Interviewer: The target is a DUF4258 domain-containing protein from Rhodospirillales, with this sequence: MYEDEAETIRTMMRARARIIYSKHADRERMPEREITDRDVRTVLETCLEITQIRENDQGPVWSVEGHDLDGRRLRICVAVKARRNIVIVVTTIELK

The starting nanobody, numbered sequentially along its chain, is: EVQLVESGGGLVQAGGSLRLSCVASGISIDGDLLAWYRQPPGNERDWVATIFDEDTDYADSVKGRFTVSRDNAKNTLYLQMNSLEPEDTATYYCWDLDSMIWGQGTLVTVSS

Backbone model:
Amino acid sequence: MYEDEAETIRTMMRARARIIYSKHADRERMPEREITDRDVRTVLETCLEITQIRENDQGPVWSVEGHDLDGRRLRICVAVKARRNIVIVVTTIELK
Amino acid sequence: EVQLVESGGGLVQAGGSLRLSCVASGISIDGDLLAWYRQPPGNERDWVATIFDEDTDYADSVKGRFTVSRDNAKNTLYLQMNSLEPEDTATYYCWDLDSMIWGQGTLVTVSS
């Protein structure tokens, strides 16, 4: 259970966090699934839960889950720079 | 060691005002994304206000009555609470989102 991390995401979005998309998310995953910036923002703003935090070479990556405006279930994998109020979208995944 | 200490709570009549303080040590709050939360008795913790640089945001229930600010020289976050209502009764917490450190809280009781 990552409730503090989920609330961090929600609070950053309330404070109008800057969202930066990795080239992988922007050029590959989002077009493949027709996932828009608005869909990503919806999932992050509600942040129903964080299901996983994985460490990689560049730091922790948080798996944020929720539903987009069309009801699709999405996983948005993000790196969080809370001090600078920046959320970096590493990849997006359509679930089921 | 990082600590956040809230103070300034107390008993106040409806319509009154209080100013809460959150003093940080072990970190600088300059430029940090900081927030106030409150936990009403028997309820979950609710977001109240956020400050990032000069940008502030408020929960609808407190807009126009509460003002968040910071004094970087004193490493202190403030919450000015005006026109208090009994529904504002809660333990108030400050939160530094980068470190994910909570304070211990300060109790505000608003009587009718």
């Amino acid at each position: 259970m990552y409730e503090d991390e989920a609330e961090t995401i929600r609070t950053m979005m309330r404070a109008r966090a800057r969202i930066i998309y990795s080239k992988h998310a922007d050029r590959e995953r989002m077009p493949e699934r027709e996932i828009t910036d608005r869909d990503v923002r919806t999932v992050l703003e509600t942040c129903l839960e964080i299901t996983q935090i994985r460490e990689n070479d560049q730091g922790p990556v948080w798996s944020v889950e929720g539903h987009d405006l069309d009801g699709r279930r999405l996983r948005i994998c993000v790196a969080v720079k809370a001090r600078r109020n920046i959320v970096i979208v590493v990849t997006t995944i359509e679930l089921k | 060691e990082v600590q956040l200490v809230e103070s300034g709570g107390g008993l106040v009549q409806a319509g009154g005002s209080l100013r809460l303080s959150c003093v940080a040590s072990g970190i600088s709050i300059d430029g940090d994304l900081l927030a106030w939360y409150r936990q009403p008795p028997g309820n979950e913790r609710d977001w109240v206000a956020t400050i990032f640089d000069e940008d502030t945001d408020y929960a609808d229930s407190v807009k126009g009555r509460f003002t968040v600010s910071r004094d970087n020289a004193k490493n202190t976050l403030y919450l000015q609470m005006n026109s208090l209502e009994p529904e504002d009764t809660a333990t108030y917490y400050c939160w530094d989102l980068d470190s994910m450190i909570w304070g211990q809280g300060t109790l505000v009781t608003v009587s009718s």

Designer: All structures and effects here are model predictions, untested by experiment.

Interviewer: The first candidate is D57W, in the binder's CDR2. What happens?

Designer: Predicted binding is sharply reduced. D57 forms a salt bridge with R16 in a target loop, whereas tryptophan leaves the complex without a reliable pose. A bulky ring probably suits this polar spot poorly. The starting design remains the template, our best so far.

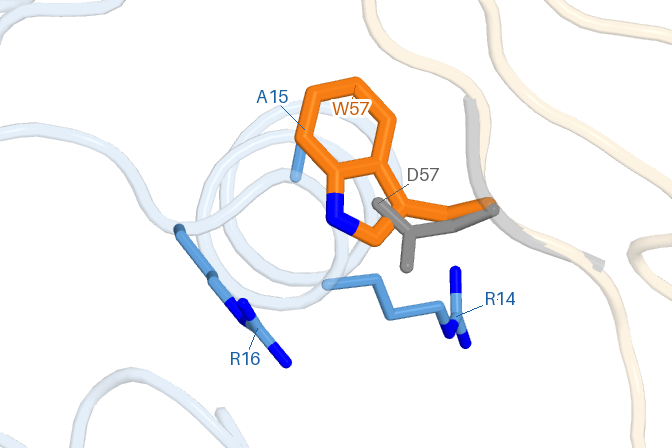
D57W beside target R14, A15 and R16, with the old side chain gray, the new one orange and target residues blue. These views use one predicted model apiece and draw its polar contacts as dashes; the description keeps to bonds found in a majority of the models.

Interviewer: And D98Q, in CDR3?

Designer: It comes out behind in the prediction. D98 rests against target R83 and hydrogen-bonds to its backbone. Glutamine is longer and neutral, which may fit less well, but its placement is too uncertain to tell. D98 stays.

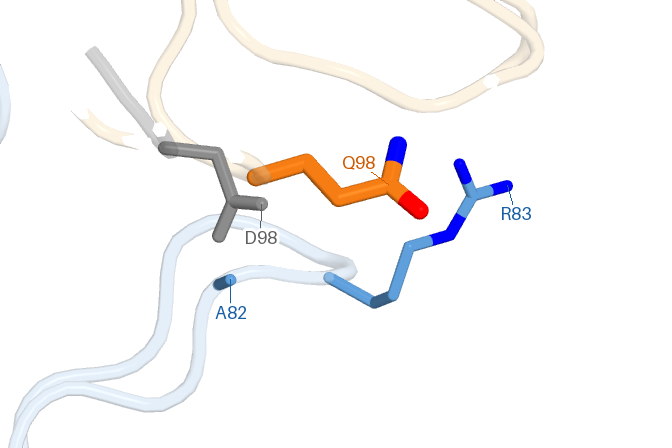
D98Q near target A82 and R83.

Interviewer: What does F52S do in CDR2?

Designer: Predicted affinity falls steeply. The binder's phenylalanine lies against target R84 and N85, where a loop meets a strand. No clear binding mode emerges with serine, which is presumably too small to cover that surface. We keep F52.

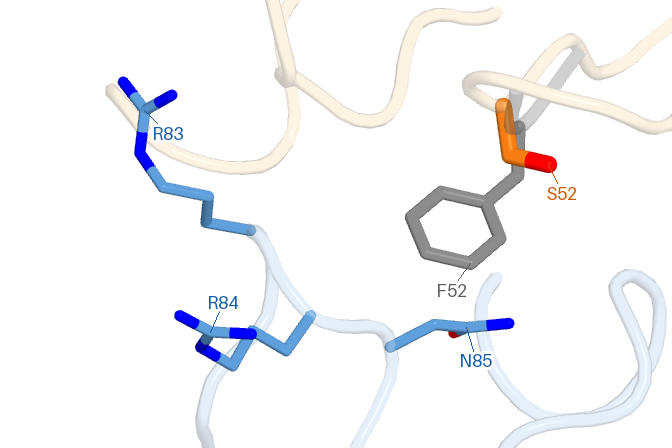
F52S with target R83, R84 and N85.

Interviewer: How about D32P/L33Y, in CDR1?

Designer: The pair is predicted to destabilize the complex severely, and its geometry becomes uncertain. Binder D32 has a salt bridge with target R83, while L33 touches M12 on the target helix. Proline restricts the backbone and tyrosine needs more room; either could be responsible, and neither is kept.

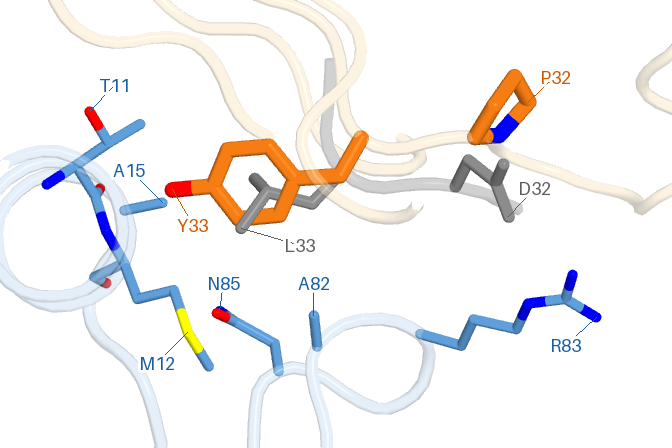
D32P/L33Y among target T11, M12, A15, A82, R83 and N85.

Interviewer: What about M100D, in CDR3?

Designer: It lands far behind in the prediction, without a dependable pose. Binder M100 leans on target E5, so aspartate would bring a negative charge toward an acidic patch. Repulsion is a plausible cause, and methionine stays.

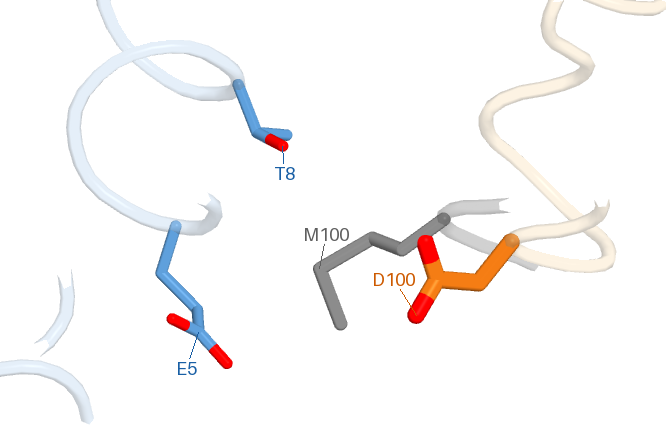
M100D near target E5 and T8.

Interviewer: And D32N?

Designer: Predicted binding is improved. The binder trades its salt bridge and close packing with target R83 for a hydrogen bond from the neutral amide. Binder D98 also loses its bond to the R83 backbone. These contacts don't explain the gain, but a charge at 32 appears unnecessary. This becomes the template.

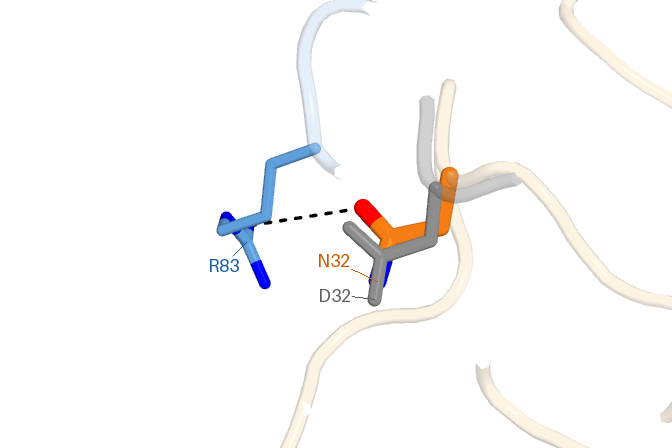
D32N beside target R83.

Interviewer: How does L97I/M100L fare in CDR3?

Designer: Predicted affinity drops heavily. Binder L97 sits against T8 and T11 on the target helix, and M100 against target D4 and E5. Both replacements are hydrophobic, yet the model cannot place the binder with any certainty. Shape may matter, though we can't say at which position. Both are discarded.

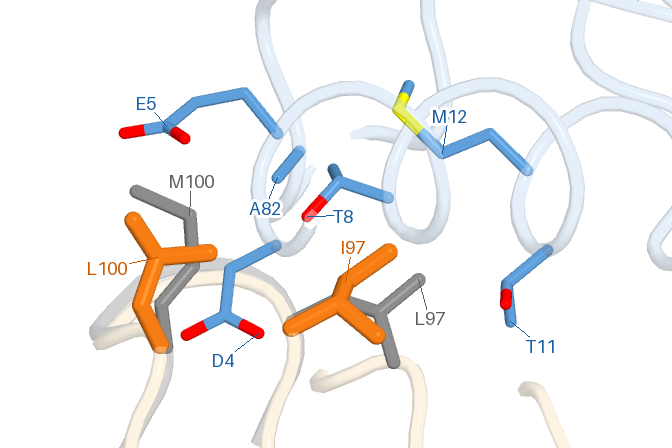
L97I/M100L with target D4, E5, T8, T11, M12 and A82.

Interviewer: What follows from W95R, also in CDR3?

Designer: Predicted binding is reduced. The tryptophan covers target D4, E7 and T8; arginine instead hydrogen-bonds to T8 and the D4 backbone. Binder D98 gains contact with target A82, but framework Y37 loses its hydrogen bond to target E7. The new contacts apparently don't repay the losses, so the template is unchanged.

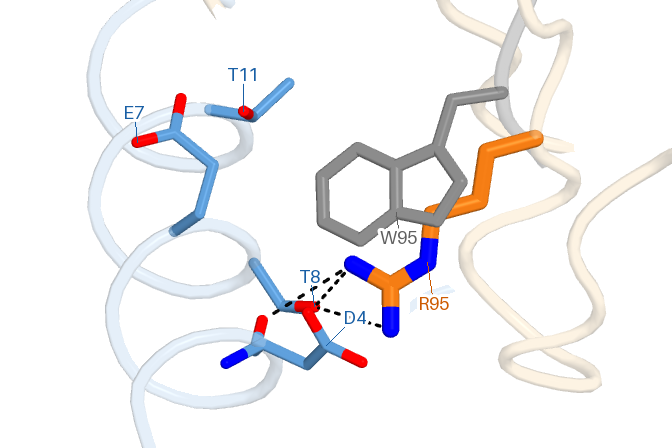
W95R facing target D4, E7, T8 and T11.

Interviewer: And F52L/M100D?

Designer: This candidate trails by a wide margin in the prediction, with no settled pose. It removes the binder's ring from target R84 and N85 and puts an acid where methionine meets target D4 and E5. M100D was already damaging alone, so we learn little about leucine. Neither carries forward.

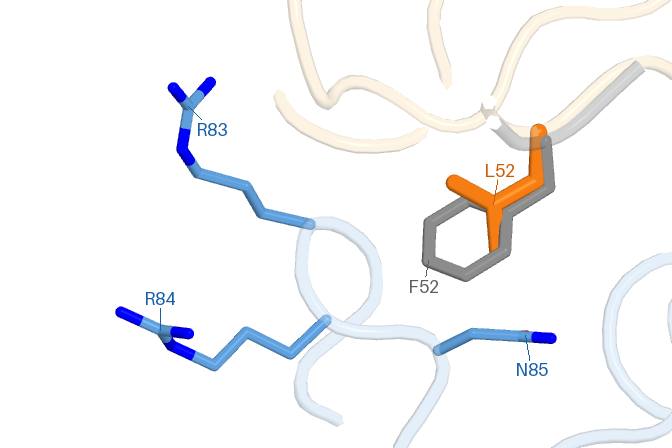
F52L beside target R83, R84 and N85.

Interviewer: What about F52I/M100E?

Designer: Predicted binding is again greatly reduced, and the arrangement is unresolved. Isoleucine lacks the flat face that phenylalanine offers target R84 and N85, and glutamate may be repelled by target D4 and E5. Their effects can't be separated, and the template stands.

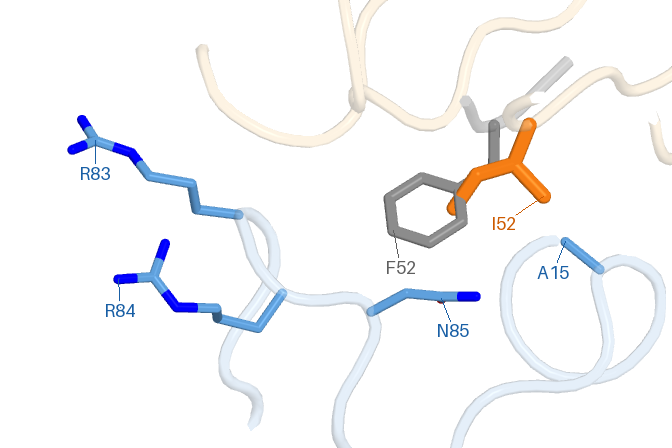
F52I with target A15, R83, R84 and N85.

Interviewer: What does N32D/F52I give?

Designer: A large fall in predicted affinity. It replaces both the amide bonded to target R83 and the ring on target R84 and N85. Restoring D32 makes this the starting design with only F52I added. The start has a credible pose and this does not, which suggests isoleucine substitutes poorly at 52. N32 and F52 remain.

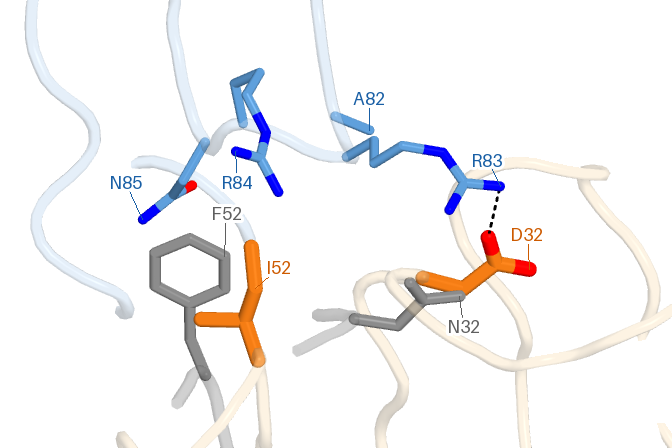
N32D/F52I near target A82, R83, R84 and N85.

Interviewer: How does L97Y do?

Designer: It is predicted to destabilize the complex strongly. Leucine fits against target T8 and T11, while tyrosine yields no trustworthy pose. The larger ring may lack room in this template, which keeps its leucine.

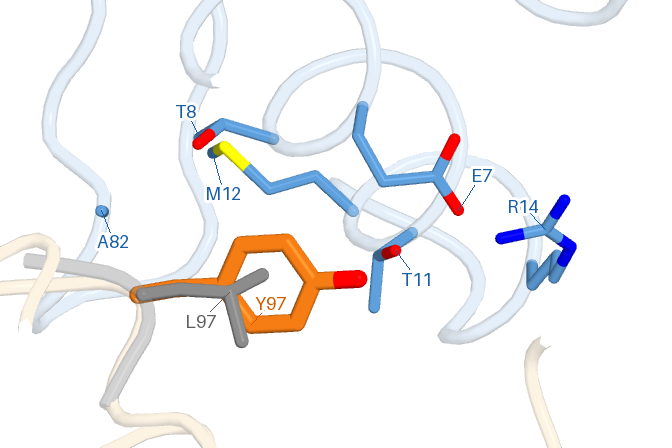
L97Y laid onto the earlier design's pose, with target E7, T8, T11, M12, R14 and A82.

Interviewer: And D57N?

Designer: It comes out ahead in the prediction. The salt bridge with target R16 becomes a hydrogen bond. Binder T50 gains contact with target A15, while W95 slips away from target D4. Asparagine retains the small polar shape that tryptophan lacked, and may cost less than a charge to remove from water. The template now carries D32N/D57N.

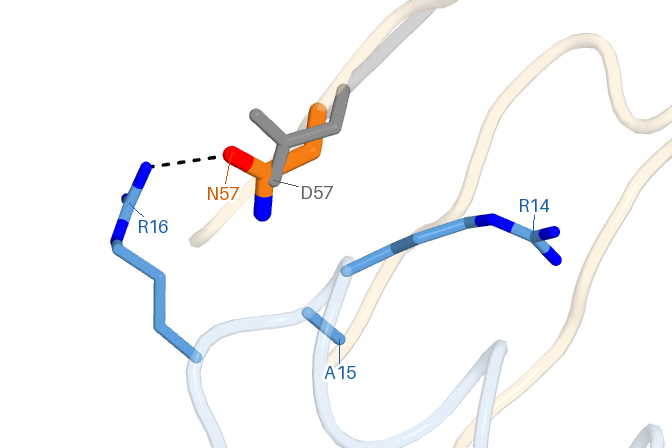
D57N beside target R14, A15 and R16.

Interviewer: What happens with W95R/L97Y?

Designer: Predicted affinity rises. Where tryptophan lay against target E7 and T8, R95 forms a salt bridge with target D4 and a hydrogen bond to T8. Y97 keeps leucine's contacts with target T8 and T11, reaches A82, and makes a backbone-to-backbone hydrogen bond with R83. CDR1 also engages target R83 more closely: N32 rests against it, and the backbones of D30 and L33 hydrogen-bond to it. Binder M100 leaves target D4 and E5.

Each replacement was unfavorable alone, so removing the tryptophan may make room for the tyrosine. However, those earlier candidates lacked D57N, which could also contribute. Both join the template.

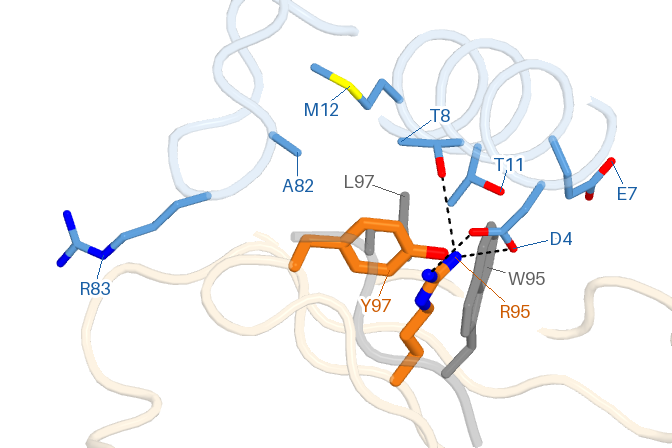
W95R/L97Y among target D4, E7, T8, T11, M12, A82 and R83.

Interviewer: And L33D/Y97V?

Designer: Predicted binding is drastically reduced, with no convincing pose. Binder L33 touches target M12 and N85, Y97 spans target T8, T11 and A82, and both bond to the R83 backbone. Aspartate would put a charge against methionine, and valine has much less reach. Either might unseat the binder, so neither is adopted.

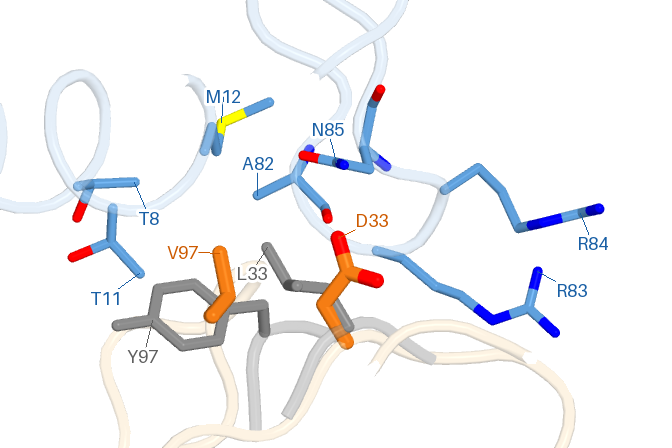
L33D/Y97V laid onto the earlier design's pose, with target T8, T11, M12, A82, R83, R84 and N85.

Interviewer: How about G31R/Y97N?

Designer: The pair comes out behind in the prediction. In CDR1, G31 only grazes target R83 and R84, and arginine merely brushes R83. N97 touches target T8 and T11 and hydrogen-bonds with T8, but loses tyrosine's links to A82 and R83. Binder L33 gains target T11 and A15, and R95 bonds to the target D4 backbone, while CDR1 loses its backbone bonds and N32 packing with R83. A looser hold on that loop may explain the decline, though neither replacement is isolated. The template stands.

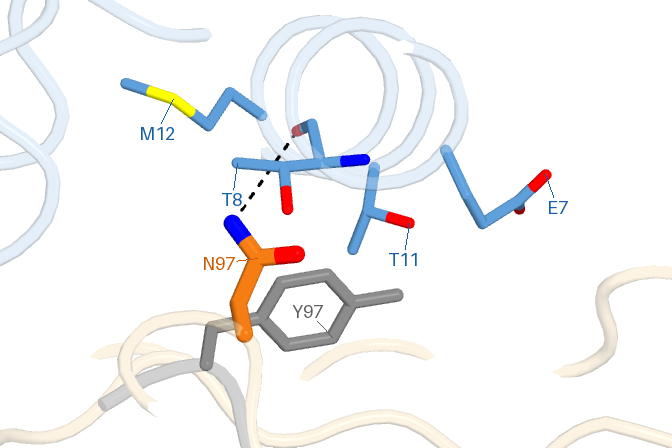
Y97N with the old binder laid onto the new pose, near target E7, T8, T11 and M12.

Interviewer: Which design is best overall?

Designer: D32N/D57N/W95R/L97Y, which is far ahead of the start in the prediction and has a confidently modelled interface. Its sequence is: EVQLVESGGGLVQAGGSLRLSCVASGISIDGNLLAWYRQPPGNERDWVATIFDEDTNYADSVKGRFTVSRDNAKNTLYLQMNSLEPEDTATYYCRDYDSMIWGQGTLVTVSS

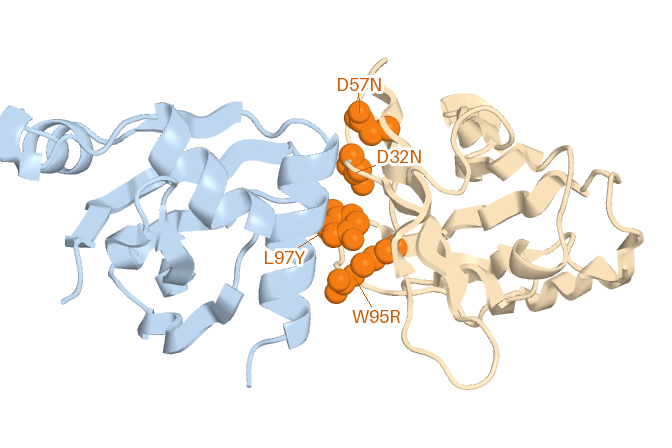
The whole final complex, with the target pale blue, the binder pale orange and side chains that differ from the start as orange spheres.

Interviewer: What does this target want from a binder?

Designer: The predictions favor holding the target's helix and its R83 loop together. Along the helix, that means binder R95 at the acidic D4, paired with Y97 bridging T8 and T11 to the loop. Binder Y37, W47 and T50 add contacts with target E7, T11, R14 and A15, though they were never varied.

Facing target R83 and R16, small neutral amides at binder 32 and 57 are preferred over acids. The predictions also favor keeping the aromatic F52 against target R84 and N85, and D98 beside R83. Hydrophobic L33 on target M12 looks worth retaining, although it was only replaced alongside other residues.

They disfavor a bulky ring at binder 57, small or aliphatic substitutes for F52, an acid at 100 near the target's acidic patch, and introducing either R95 or Y97 without the other.